Designing a minibinder against a polyprenyl synthetase family protein

A phenylalanine projects from a helix at the heart of this site, with a small glycine on either side of it along the helix face. The target is a polyprenyl synthetase family protein from an Acidobacteriota bacterium, possibly a single domain of it, and the binder is a 67-residue miniprotein with two helices.

Target sequence: MFGGSAEIGSLLGATTDEQRAALRDYGFNLGVAFQLVDDLLDFTADQATLGKPVGQDLREGKVTLALIHLLGREAADGRARAIARVAVETGEIGMSDWRELGVLLREHRATDYAYDKAVEHAAAARNCLAAFSPSVERDALLALPDYVLARDR

Starting binder: MSLFEEFIEAYKKYSKDAEETARKLAALARRAESLSIKKFKELVDKIIRESYKKFKKAIEKFLKKIA

All the structures and outcomes here come from computation, and none has been measured in a laboratory. Mutations always refer to the binder. Each design is made from, and compared with, the working design, which is the best one so far.

1. Binder Ala18 lies against the target's Gly27 and Phe28, while the terminal Ala67 grazes target Arg85. What does A18R/A67Q do? Predicted affinity is lower, and the binder can no longer be placed reliably. Arginine may be too large for the space over Gly27, though the glutamine could also contribute.

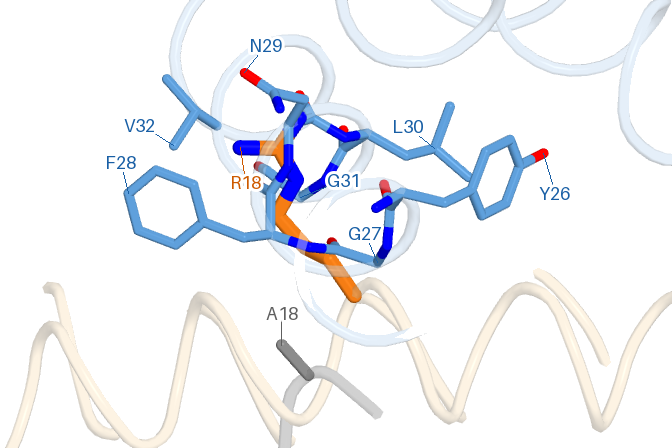
A18R overlaid on the earlier pose near target Gly27 and Phe28, with the old side chain gray, the new one orange and target residues blue. The close-ups each come from a single predicted structure, whose polar contacts are dashed; only those that persist from model to model count as bonds in the text.

2. Binder Ala29 just reaches target Val136, Glu137 and Ala140, and binder Val44 rests on Leu144 and Tyr147. How does A29Q/V44P fare? It is a poorer predicted binder, with no dependable docking position. Proline lacks the backbone NH that a helix needs, so it plausibly distorts the second helix at a contact point.

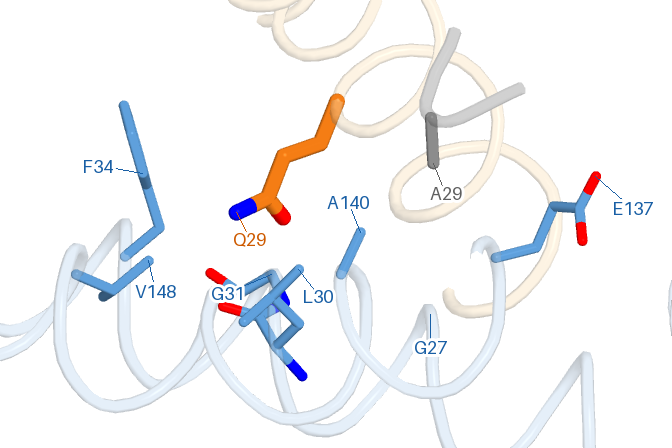
A29Q overlaid on the earlier pose, with target Glu137 and Ala140.

3. Binder Glu19 forms salt bridges with target Arg20 and Arg24, and binder Arg30 touches Leu12. What follows from E19Q/R30Y? The pair is expected to hurt, and the binding mode becomes uncertain. Each mutation removes a charge, and this design cannot tell their effects apart.

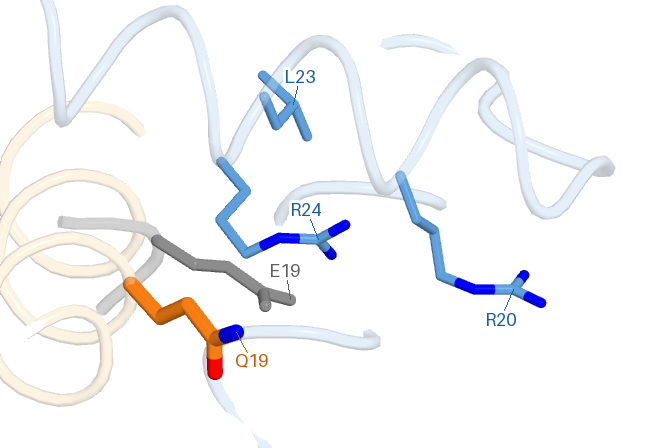
E19Q beside target Arg20, Leu23 and Arg24.

4. Binder Met1 has no consistent partner, Lys12 lies on target Phe28, and Lys56 sits near the like-charged target Lys62. Where does M1S/K12R/K56R land? It scores above the starting binder and becomes the working design. Binder Arg56 meets target Gln35 and forms a salt bridge with Asp39, although Lys62 is still close. The new Ser1 and Arg12 only brush target Tyr113 and Phe28, respectively, so the added ion pair is the likeliest source of the gain.

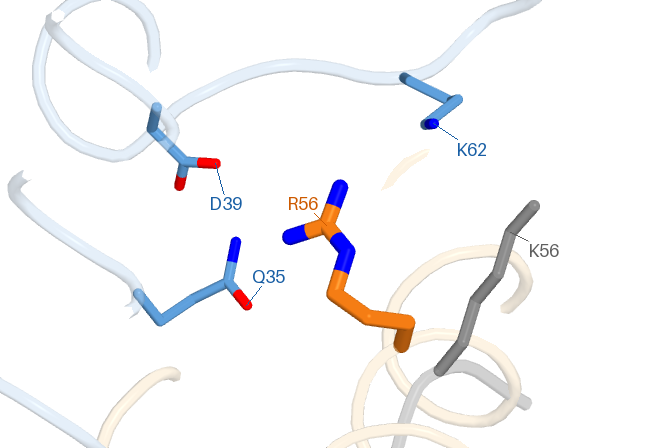
K56R among target Gln35, Asp39 and Lys62.

5. Binder Glu19 now touches target Arg20, Leu23 and Arg24, pairing with Arg20, while binder Arg30 touches Leu12 and pairs with Glu137. What is the effect of E19A/R30Y? Predicted affinity is much lower, and no convincing complex emerges. Both salt bridges become impossible. R30Y is shared with design 3, which makes it a suspect, but it is never tested alone.

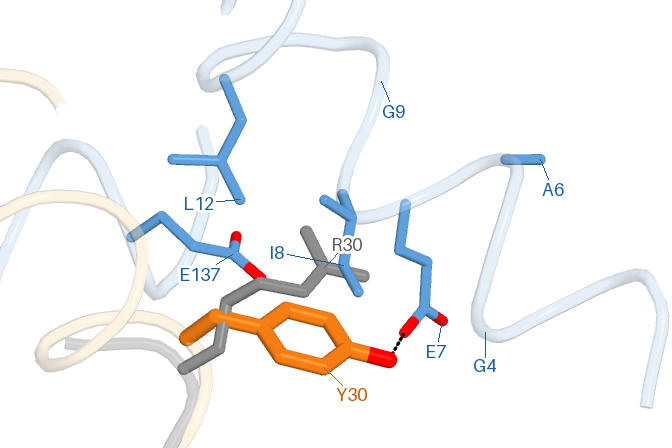
R30Y near target Leu12 and Glu137.

6. Binder Arg12 skims target Phe28, and binder Ile48 sits against Leu30 and Phe34. How does R12V/I48G compare? It scores far below the working design, with its placement unresolved. Glycine strips away a central hydrophobic side chain and also favors helix poorly, making it the more probable cause.

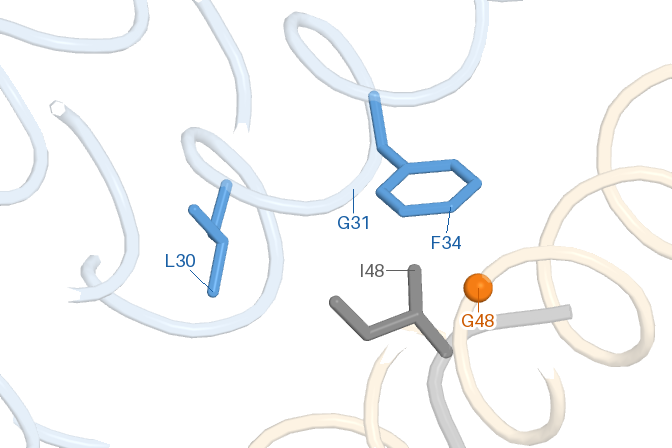
I48G facing target Leu30, Gly31 and Phe34.

7. Binder Tyr11 covers target Phe28, Gly31 and Val32, and binder Ala67 touches Val88. What comes of Y11I/A67L? This is a much better predicted binder, and it takes over as the working design. Ile11 retains only the contact with target Phe28, but the binder's Leu67 spreads across Leu71, Arg81, Ala84 and Val88, with its backbone hydrogen bonding to Arg85. Binder Leu3 and Phe4 gain contacts too. Leucine probably fills a patch that alanine leaves open, while the smaller residue at 11 may let the helices settle differently.

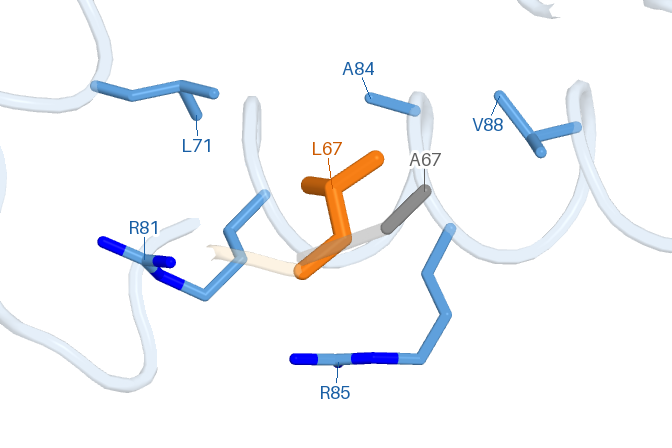
A67L with target Leu71, Arg81, Ala84, Arg85 and Val88.

8. Binder Phe7 leans on target Leu65 and Ile68, and binder Ile48 on Leu30 and Phe34. Which way does F7V/I48L move the prediction? Predicted affinity is higher, and both mutations join the working design. Val7 keeps the same target partners, while Leu48 keeps just Phe34. Nearby, binder Tyr52 gains contact with target Leu30 and Phe34 and a hydrogen bond to the Gly27 backbone. The benefit may therefore be indirect, coming from a better seat for that tyrosine.

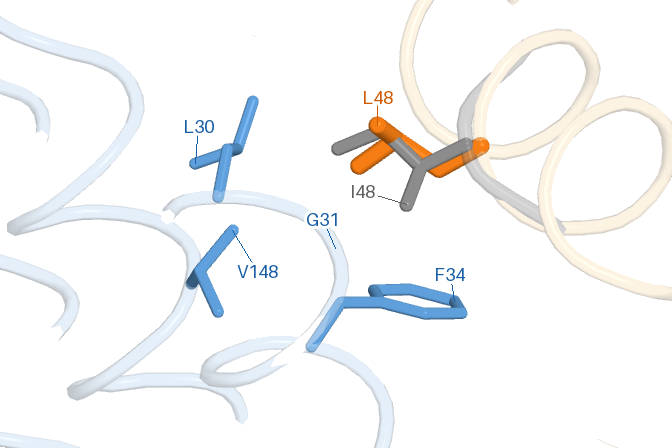
I48L beside target Leu30, Gly31 and Phe34.

9. Binder Ala18 contacts target Gly27 and Phe28, Lys41 contacts target Tyr147, and Tyr52 lies over target Leu30, Gly31 and Phe34 while bonding to Gly27. What happens with A18G/K41F/Y52K? It is expected to hurt badly, and the model finds no trustworthy arrangement. Glycine may loosen the first helix just as lysine removes a well-seated ring, but the three effects cannot be separated.

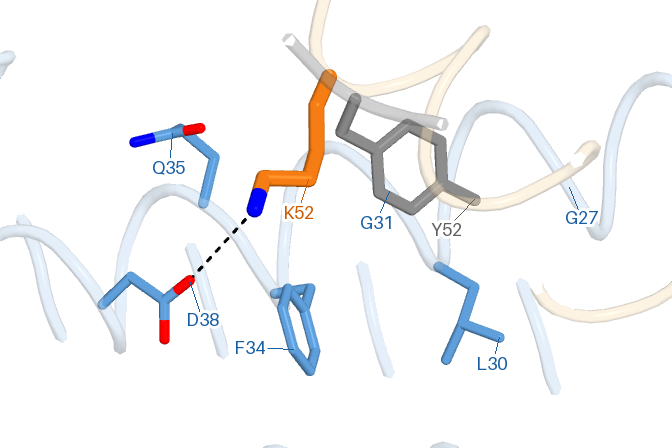
Y52K near target Gly27, Leu30, Gly31 and Phe34.

10. Binder Arg12 rests on target Phe28, and binder Leu67 occupies the patch around Leu71, Ala84 and Val88. What does R12L/L67Y bring? The result is a far poorer predicted binder without a settled position. Tyrosine may fit the patch less well than leucine, or position 12 may prefer a polar tip. There are no reliable contacts to decide between these.

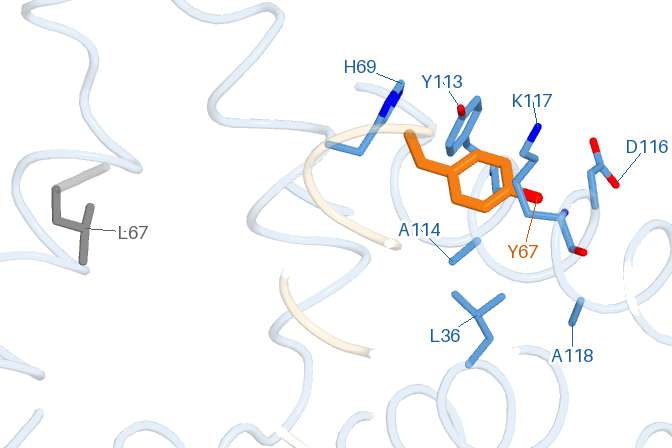
L67Y overlaid on the earlier pose, with target His69, Tyr113 and Lys117 drawn.

11. Binder Leu48 touches target Phe34, and binder Leu63 nestles against the target's Thr64, Leu67 and Ile68. How does L48F/L63N perform? It scores below the working design. Phe48 extends to target Leu30 and Gly31, but binder Tyr52 loses those partners and its bond to Gly27. Asn63 trades nonpolar contact for a hydrogen bond to the target's Gly61 backbone. The new ring seems to compete with the tyrosine, and the new bond may not repay the lost packing.

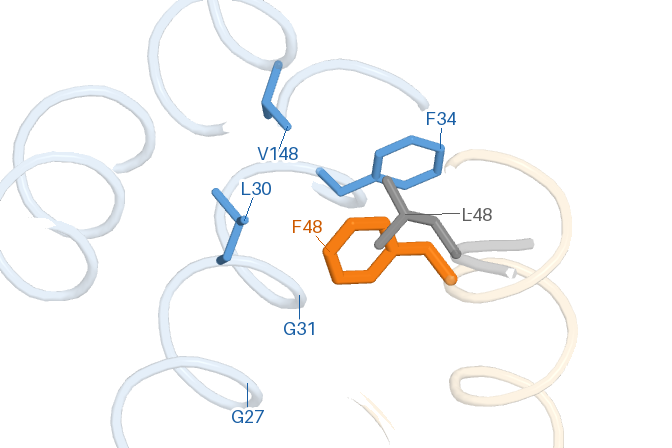
L48F with target Gly27, Leu30, Gly31 and Phe34.

12. Binder Arg23 hydrogen bonds to target Thr15, touches Leu23 and sits near the positive Arg20. Binder Asp45 hydrogen bonds to target Tyr147. What is predicted for R23E/D45W? Predicted affinity is about the same, so the working design stays. Glu23 removes the like-charge pairing but only grazes target Leu11 and Leu23, while Trp45 lies across Tyr147, Val148 and Arg151. The gains may simply offset the lost hydrogen bonds.

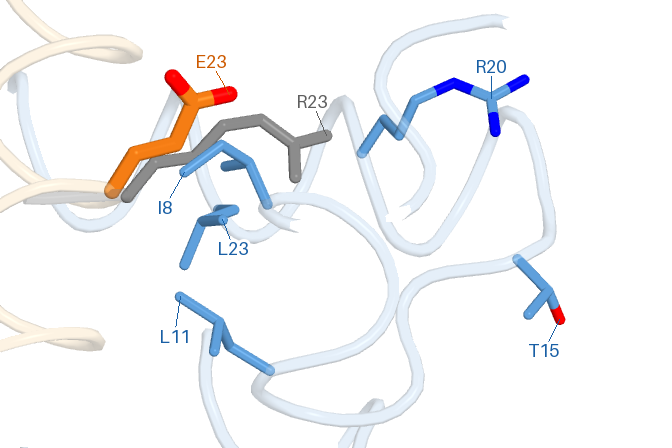
R23E near target Leu11, Thr15, Arg20 and Leu23.

13. Binder Phe4 is surrounded by target Leu36, Leu65, His69, Tyr113 and Lys117, and binder Glu19 touches Arg24. How does F4Q/E19Y turn out? Predicted affinity is far lower. Gln4 holds on to target Tyr113 alone, whereas Tyr19 hydrogen bonds to Arg20 and touches Leu23 and Arg24. Since position 19 gains contacts, the loss of the ring from its pocket is the likelier explanation.

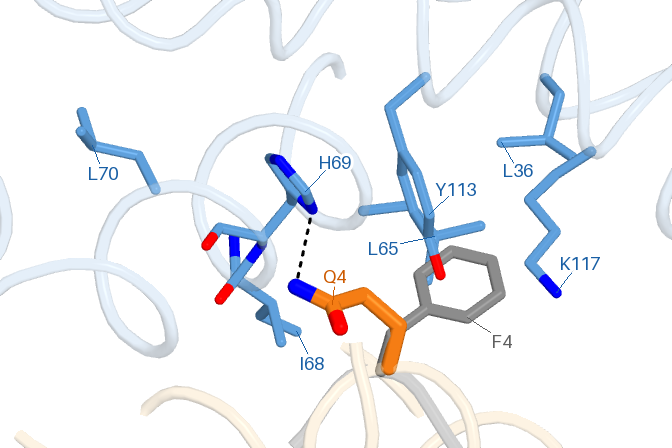
F4Q among target Leu36, Leu65, His69, Tyr113 and Lys117.

14. Binder Glu19 lies along target Arg24, and binder Lys64 against Val88. What does E19M/K64I do to the design? It scores level with the working design and is not kept. Met19 reaches target Arg20, Leu23 and Arg24, while Ile64 makes only faint contact with Val88. A negative charge at 19 thus appears dispensable in this setting, perhaps because a long neutral chain can lie along the arginine stems.

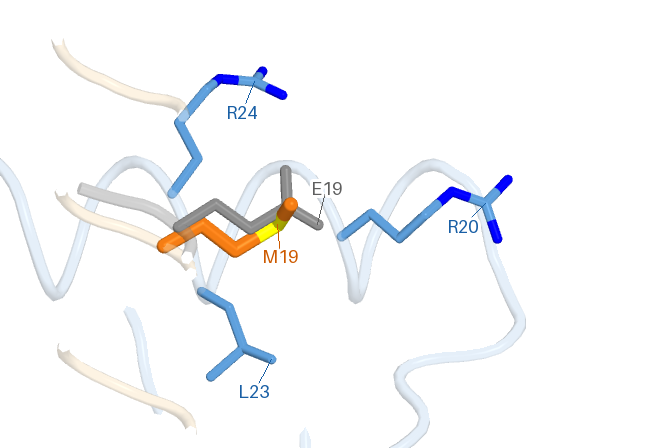
E19M beside target Arg20, Leu23 and Arg24.

15. Binder Tyr52 bonds to target Gly27 and covers Leu30, Gly31 and Phe34, and binder Leu67 sits between Leu71, Arg81, Ala84, Arg85 and Val88. What about Y52R/L67V? It is a comparable predicted binder, and the working design is unchanged. Arg52 stays on target Phe34 and forms salt bridges with Asp38, Asp39 and Asp42, which may compensate for the missing ring. Val67 loses target Leu71 and Arg81 but keeps its backbone bond to Arg85. Design 9, which has lysine at 52, carries different companion mutations and offers no direct comparison.

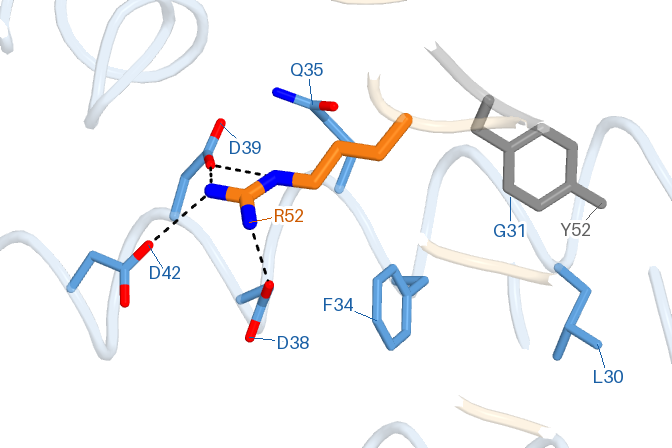
Y52R with target Phe34, Asp38, Asp39 and Asp42.

16. Binder Ile11 meets target Phe28, Phe40 lightly touches target Leu144, and Leu48 meets target Phe34. What results from I11Y/F40L/L48N? It scores far below the working design and has no well-defined docking position. Asparagine puts a polar amide against a hydrophobic surface, a likely cost. Restoring tyrosine at 11 may also undo part of the gain in design 7.

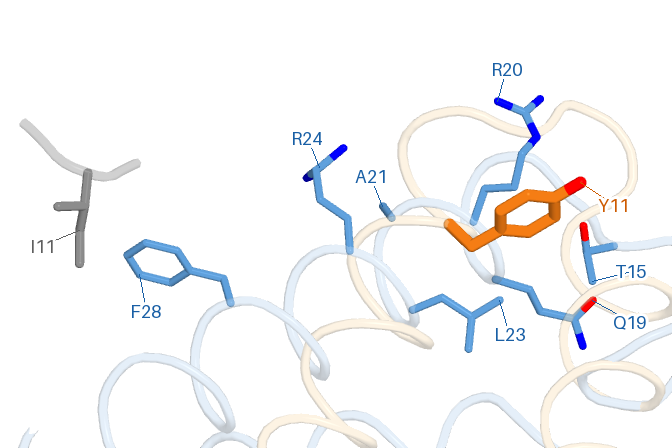
I11Y overlaid on the earlier pose, with target Leu23, Arg24 and Phe28.

17. Binder Ile11 touches target Phe28, Lys64 touches target Val88, and the binder's Leu67 fills the patch beside it. How does I11H/K64N/L67W rank? These mutations are expected to hurt. His11 still meets target Phe28, but Asn64 has no lasting partner, and Trp67 misses Val88 while keeping the rest of the patch. Binder Arg30 also loses its salt bridge, and Tyr52 its hydrogen bond. Giving up target Val88 is one plausible cost among several.

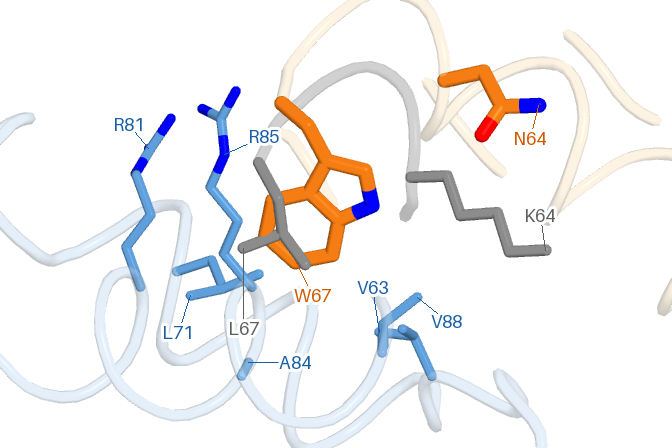
L67W/K64N near target Leu71, Arg81, Ala84, Arg85 and Val88.

18. Binder Arg12 lies on target Phe28, and binder Ala18 on Gly27 and Phe28. What is the outcome of R12V/A18Y? It is a poorer predicted binder. Both new residues keep the old partners, and Tyr18 adds target Arg24. However, binder Tyr52 loses target Leu30 and Phe34, and binder Phe55 loses Phe28. A large ring at 18 may shift the neighboring helix, though a cost from valine cannot be excluded.

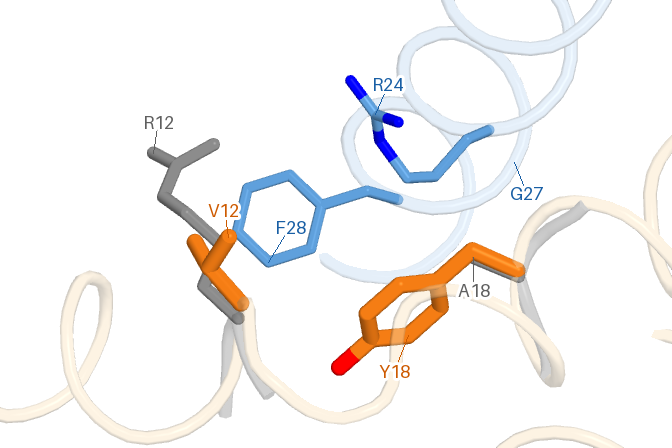
A18Y/R12V with target Arg24, Gly27 and Phe28.

The best design overall is design 8, which carries M1S/F7V/Y11I/K12R/I48L/K56R/A67L. It scores far above the starting binder, and its interface is predicted with confidence.

Final binder: SSLFEEVIEAIRKYSKDAEETARKLAALARRAESLSIKKFKELVDKILRESYKKFRKAIEKFLKKIL

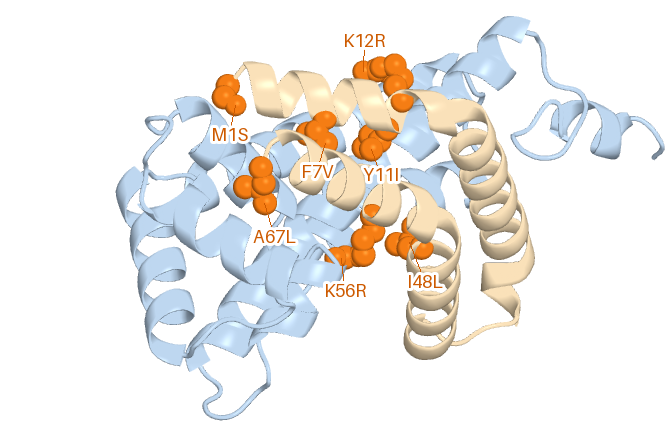
The final complex, with the target pale blue, the binder pale orange and side chains that differ from the start as orange spheres.

The predictions favor a long, closely fitted hydrophobic interface, although every design combines mutations, so lessons about single positions remain inferences. At the center, target Gly27, Phe28, Leu30 and Phe34 suit alanine at binder position 18, isoleucine at 11 and leucine at 48, leaving room for tyrosine at 52. At one end, the binder uses a phenylalanine at 4 in the pocket by target Leu65 and Tyr113, aliphatic side chains at 7 and 63 against target Ile68, and a leucine at 67 reaching from target Leu71 to Val88. Toward the other end, binder Val44 covers target Leu144 and Tyr147.

Positive charge is favored opposite the target's acidic residues: arginine at 56 faces Asp38 and Asp39, arginine at 30 faces Glu137, and arginine at 52 is a workable alternative to tyrosine. Binder positions 19, 23, 45 and 64 accept some substitutions with little predicted change.

The predictions argue against proline or glycine at helical contact positions, polar residues at 4, 48 and 63, and bulky side chains at 18. They also disfavor aromatic rings at 11, 30, 48 and 67, and every design with valine or leucine at 12 scores below its parent. Extra contacts from a larger side chain are not expected to help when they displace a well-placed neighbor.